# Mutating a minibinder against Vibrio vulnificus VV2_1464

The target was the UPF0145 protein VV2_1464 from Vibrio vulnificus.

Target sequence: MIVTTTQHIEGKKIIAYKGVIAGEAILGANLFKDLFAGIRDMVGGRSGTYERELERARTIAFQELEQKARELGANAIVGVDIDYEVLGQSNGMLMVSASGTAVVIE

Starting binder sequence: GELIIYAWYNGKMKRFVYEVPVEEMETPETKARVARDVLRFVEENRDDDDPNPDLSLFAVRRN

Predicted complex (target, then binder):
């Protein structure tokens, strides 16, 4: 699937607009923290660096964005934007968000 | 709703999807399903030449 920050794709024609979509991942959320810690203890693996975990959160945001586009019957996403937002009462969480317009191109 | 688990291990990534009611996402039964699936993914991708690869886990909810 073509995913681009541009509003158009050179050499392609937008024939349908399927809607605005977004994908998110939250770094530092407590969801399943005890389960994940238990699994990590059993496996013996390392936690990644903050930079690596941020890259993975960004990958998740794009994966979820593409999944929503497929569910809408789109074959491309245009006007993609990436945002970062600090969340939580202590500002201990970072949301990585990717948004765009799901389209059909030919 | 959907509960989505992302796992990175040994340079590989896998996305697990569980369609469960929101009130069941943190039950022992759901947690056991997640643990079993992640551990299987780890065992399938363990590399004897890398004794300590990083393991990264994320959970995402969709309503």
């Amino acid at each position: 699937m073509i995913v681009t920050t541009t509003q158009h794709i050179e050499g392609k024609k937008i024939i349908a607009y399927k809607g605005v979509i977004a994908g998110e991942a939250i770094l530092g959320a407590n969801l399943f923290k005890d389960l994940f810690a238990g699994i990590r203890d059993m496996v013996g693996g390392r936690s990644g660096t903050y930079e690596r975990e941020l890259e993975r959160a960004r990958t998740i945001a794009f994966q979820e964005l593409e999944q929503k586009a497929r569910e809408l019957g789109a074959n491309a996403i245009v006007g993609v934007d990436i945002d970062y937002e600090v969340l939580g009462q202590s500002n201990g969480m970072l949301m990585v968000s990717a948004s765009g317009t799901a389209v059909v191109i030919e | 709703g959907e509960l989505i688990i992302y796992a990175w291990y040994n340079g590989k990534m896998k996305r697990f999807v569980y369609e469960v009611p929101v009130e069941e996402m943190e039950t022992p039964e759901t947690k056991a399903r997640v643990a079993r699936d992640v551990l299987r993914f780890v065992e399938e991708n363990r590399d004897d030449d890398d004794p300590n690869p990083d393991l990264s886990l994320f959970a995402v909810r969709r309503n």

All structures and binding effects described here were predicted by computation, and none was measured.

## 1. K31I

K31I was expected to hurt binding, so the starting design remained the incumbent, the best design so far. In the binder's helix, Lys31 had rested against target Phe32 and Leu35, whereas Ile31 reached only Leu35. Binder Ile5 also lost target Phe32 and Phe36, although new contacts formed elsewhere. Lysine's long, flexible hydrocarbon stem may have fitted this hydrophobic patch better than a shorter, branched side chain.

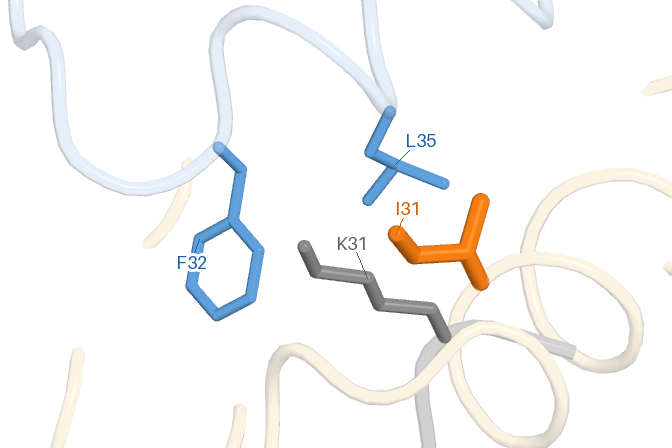
K31I is shown with the old side chain in gray, the new one in orange, and target Phe32 and Leu35 in blue. Here and below, any dashes link polar atoms that lie close in one sampled model; a bond that most other predictions lack is treated as absent in the text.

## 2. Y6W, N52Y and A59M

The design combining Y6W, N52Y and A59M was expected to be a far weaker binder and was dropped. On the binder's first strand, Trp6 preserved tyrosine's contacts with target Ile60, Gln63 and Glu64, including the hydrogen bond to Glu64. The binder's loop residue Tyr52 stayed against target Arg46 and added a backbone hydrogen bond to it. On the third strand, Met59 touched target Ala29 and Phe32 as well as alanine's partners, Leu31 and Phe36. The extra bulk may have strained the fit, but no single mutation could be blamed.

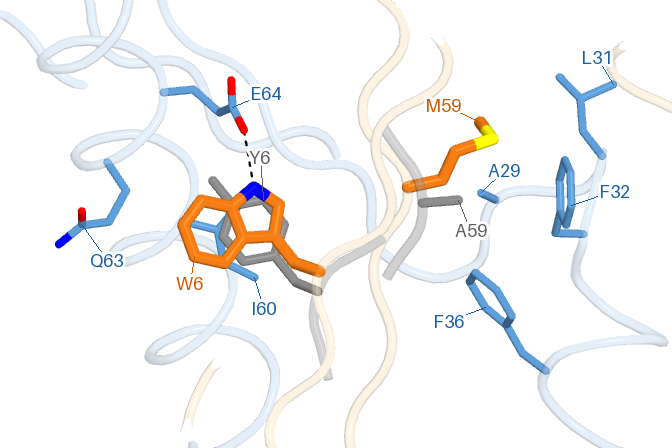
Y6W and A59M are shown with target Ala29, Leu31, Phe32, Phe36, Ile60, Gln63 and Glu64.

## 3. W8V, K31Y and D54A

Together, W8V, K31Y and D54A were expected to hurt badly, and the incumbent stayed. The binder could not be placed reliably on the target, so its new contacts were unknown. Previously, binder Trp8 had covered target Arg56, Thr59 and Ile60, binder Lys31 had met target Phe32 and Leu35, and binder Asp54 had formed a salt bridge with target Arg56. Removing both a ring and a complementary charge around that arginine was plausibly costly, though K31Y may have contributed too.

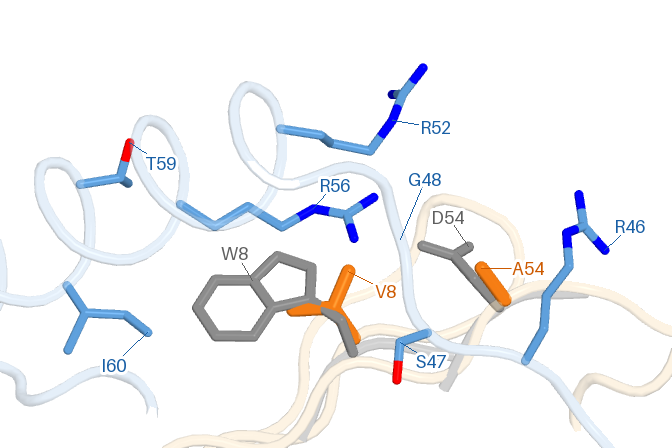
D54A and W8V are shown with target residues including Arg46, Arg56, Thr59 and Ile60.

## 4. M13T

With M13T, the design was expected to be a weaker binder and was set aside. Met13, on the binder's second strand, had leaned on target Gln63, while Thr13 made no lasting contact. Threonine was probably too short to span the gap. New polar contacts in the binder's loop, including a salt bridge from Asp50 to target Arg46, did not compensate.

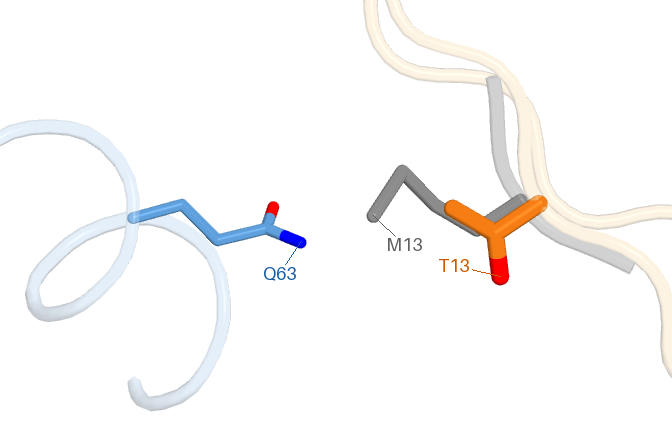
M13T is shown with target Gln63.

## 5. W8F, K12R and P53G

The mutations W8F, K12R and P53G were expected to help, and this design became the incumbent. Binder Phe8 covered target Arg56, Thr59 and Ile60 as tryptophan had, suggesting that the smaller ring sufficed. Position 12, on the binder's second strand, had no stable partner before or after. In the binder's loop, Gly53 grazed target Gly44 in addition to Gly45 and Arg46, which proline had brushed. Glycine may have let the loop relax, but the contacts did not reveal which mutation mattered.

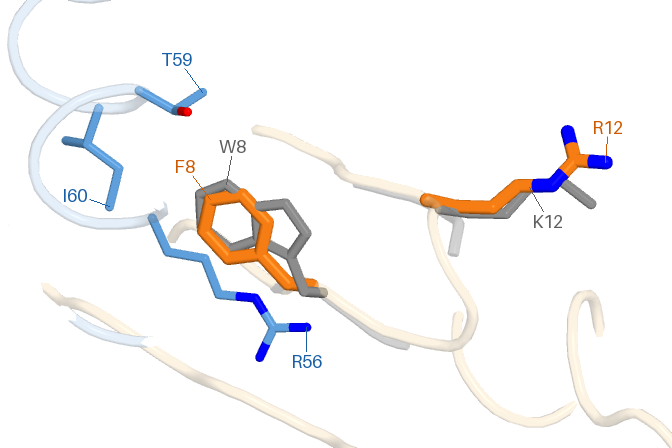
W8F and K12R are shown with target Arg56, Thr59 and Ile60.

## 6. A35K

A35K was expected to leave binding about the same and was not adopted. In the binder's helix, Lys35 kept alanine's contact with target Ile39 and extended to Met42. Other contacts came and went, with binder Leu55, for example, leaving target Arg40. The position evidently had room for a longer side chain without profiting from it.

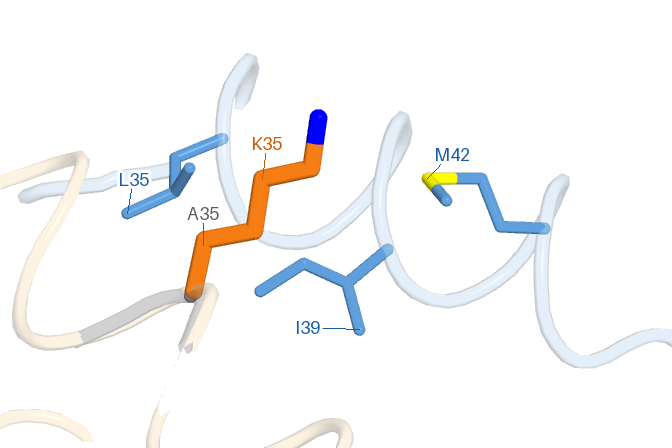
A35K is shown with target Leu35, Ile39 and Met42.

## 7. A59L

A weaker binder was expected from A59L, so the incumbent held. Binder Ala59 already sat against target Leu31, Phe32 and Phe36, and Leu59 retained these while adding Asn30. Leucine suits such hydrophobic neighbors chemically, so the likelier problem was size: alanine may have let the strand lie more comfortably on the target. Methionine in design 2 fitted this reading, although other mutations accompanied it.

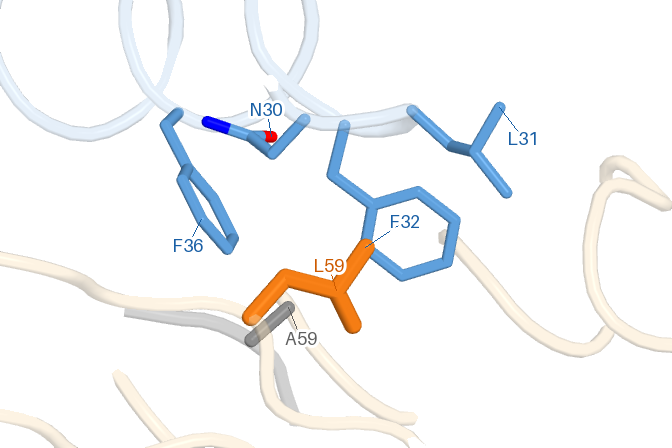
A59L is shown with target Asn30, Leu31, Phe32 and Phe36.

## 8. N10R

N10R was expected to hurt and was discarded. Neither asparagine nor arginine at this binder position, in the loop between the first two strands, made a persistent contact with the target. The contacts did not explain the loss, though asparagine often suits tight turns and may have supported the binder's own shape.

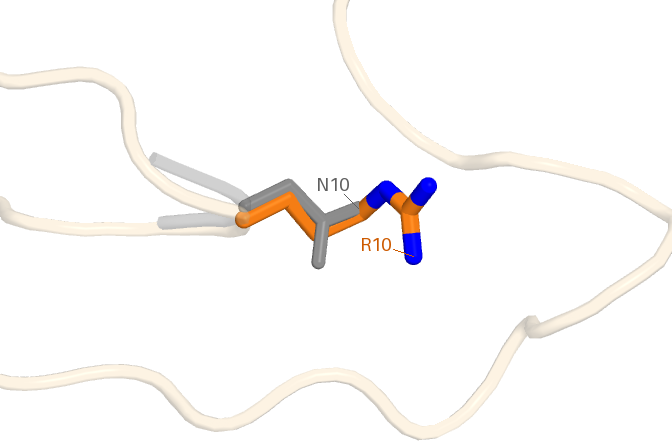
N10R is shown, with no target residue near enough to draw.

## 9. F8W, F58I and R62Q

Combining F8W, F58I and R62Q gave what was expected to be a much weaker binder, and none of them was kept. No trustworthy model of the complex emerged. On the incumbent's third strand, Phe58 had nestled among target Leu27, Arg56, Ala57 and Ile60, while binder Arg62 had touched target Lys68 and formed a salt bridge with Glu71. Because binder Trp8 had been compatible with a well-defined complex earlier, suspicion fell more on losing the ring at 58, the charge at 62, or both.

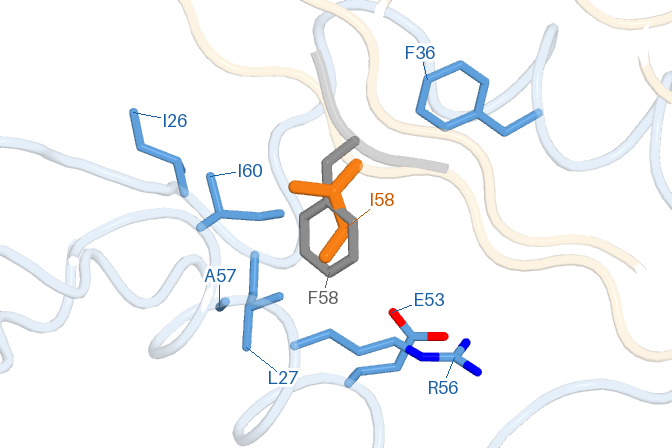
F58I is shown with target residues including Leu27, Arg56, Ala57 and Ile60.

## 10. V42I, G53P and L55F

V42I, G53P and L55F were jointly expected to hurt, leaving the incumbent in place. In the binder's helix, Val42 had contacted target Val43, but Ile42 only skimmed target Ile39. The binder's loop gained contacts: Pro53 met target Val43 and Gly45 and made a backbone hydrogen bond with Arg46, while binder Phe55 added target Ile39 and a backbone hydrogen bond to Arg40. Meanwhile, binder Asp54 switched its salt bridge from target Arg56 to Arg46. The rearrangement may have cost more than it returned, though the individual effects could not be separated.

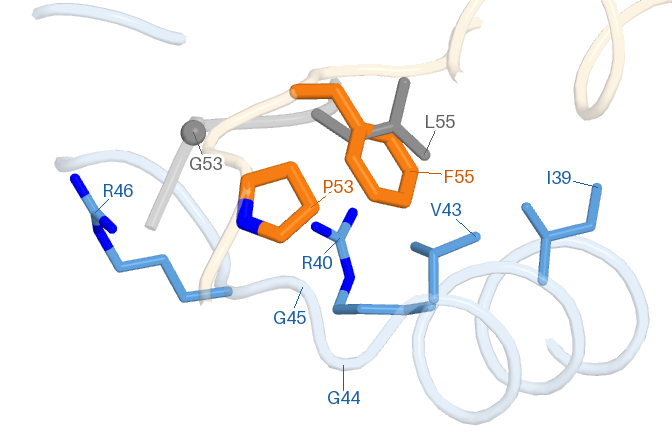
L55F and G53P are shown with target Ile39, Arg40, Val43, Gly44, Gly45 and Arg46.

## 11. N52W

Little change in binding was expected from N52W, and asparagine stayed. Both residues at this binder loop position made a backbone hydrogen bond to target Arg46. Such a bond needs no particular side chain, which probably explained why the large ring added nothing.

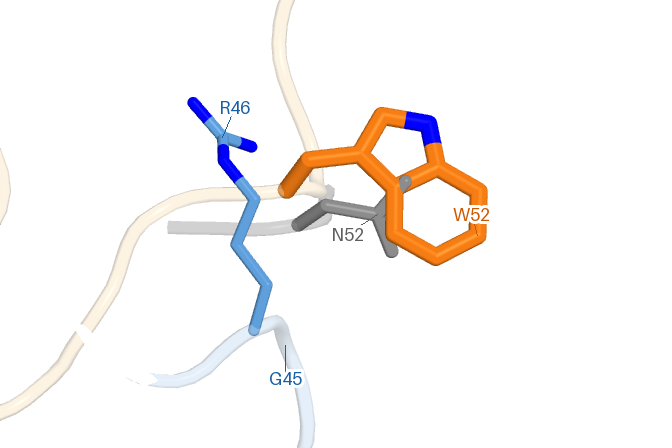
N52W is shown with target Gly45 and Arg46.

## 12. P51E

The P51E design was expected to be a stronger binder and took over as the incumbent. In the binder's loop, Pro51 had only brushed target Gly45, whereas Glu51 lay against target Arg46. Binder Asp54 also gained contact with target Ser47. A negative charge near arginine may have been favorable, although no salt bridge appeared, and removing proline may also have freed the backbone.

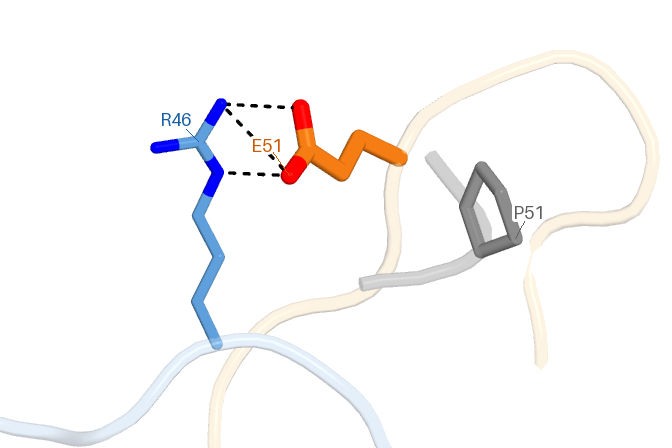
P51E is shown with target Arg46.

## 13. D54E

D54E was expected to make no real difference and was not carried forward. Like aspartate, binder Glu54 formed a salt bridge with target Arg56 and sat near the like charge of target Glu53. It added a salt bridge to target Arg46, while the backbone hydrogen bond with that residue passed to binder Gly53. The cost of ordering a longer side chain may have offset the extra charge pairing.

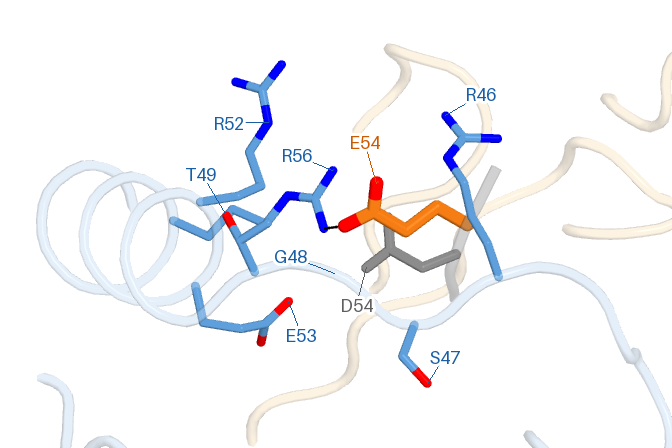
D54E is shown with target residues including Arg46, Ser47, Gly48, Glu53 and Arg56.

## 14. V34I

V34I was expected to help, making this design the new incumbent. In the binder's helix, Val34 had touched only target Leu35, while Ile34 reached Phe32 as well. Binder Leu55 also regained target Ile39. The extra carbon probably filled space on the hydrophobic patch while preserving valine's branched shape.

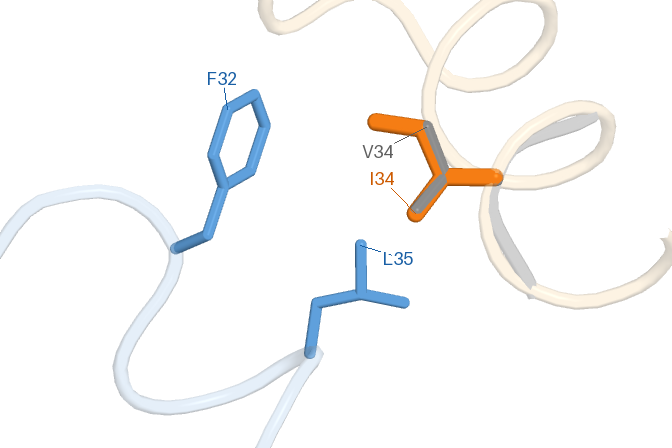
V34I is shown with target Phe32 and Leu35.

## What the target wants from a binder

Design 14 was the best overall. It carried W8F, K12R, V34I, P51E and P53G, had a confidently modelled interface, and was expected to be a far stronger binder than the starting design.

Final binder sequence: GELIIYAFYNGRMKRFVYEVPVEEMETPETKARIARDVLRFVEENRDDDDENGDLSLFAVRRN

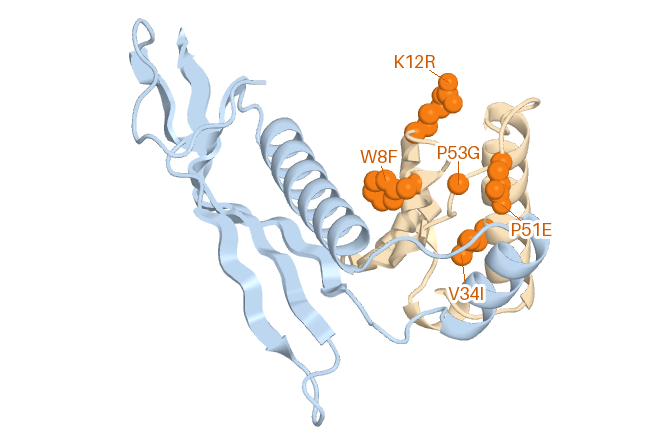
The final complex is shown with the target in pale blue, the binder in pale orange, and side chains that differ from the start as orange spheres.

The predictions favored closely fitted hydrophobic coverage of target Leu31, Phe32, Leu35, Phe36, Ile39 and Val43. On the binder, this meant isoleucine at 34, a long lysine at 31 and a small alanine at 59, supported by Ile5, Val38, Val42, Leu55 and Leu57. Around target Arg56 and Ile60, the favored designs had aromatic rings at binder positions 6, 8 and 58, with binder Met13 reaching target Gln63.

They also retained complementary charges: binder Arg15 with target Glu64, binder Arg62 with target Glu71, and either acidic residue at binder position 54 with target Arg56. Near target Arg46, they favored a binder loop with Glu51 and Gly53 in place of prolines, although Gly53 was never tested alone and Glu51 was not among the final design's steady contacts.

The predictions argued against extra bulk at binder position 59, shorter branched residues at 13 and 31, and arginine at 10. Less certainly, because the mutations came in groups, they warned against removing the rings at 8 and 58 or the charges at 54 and 62.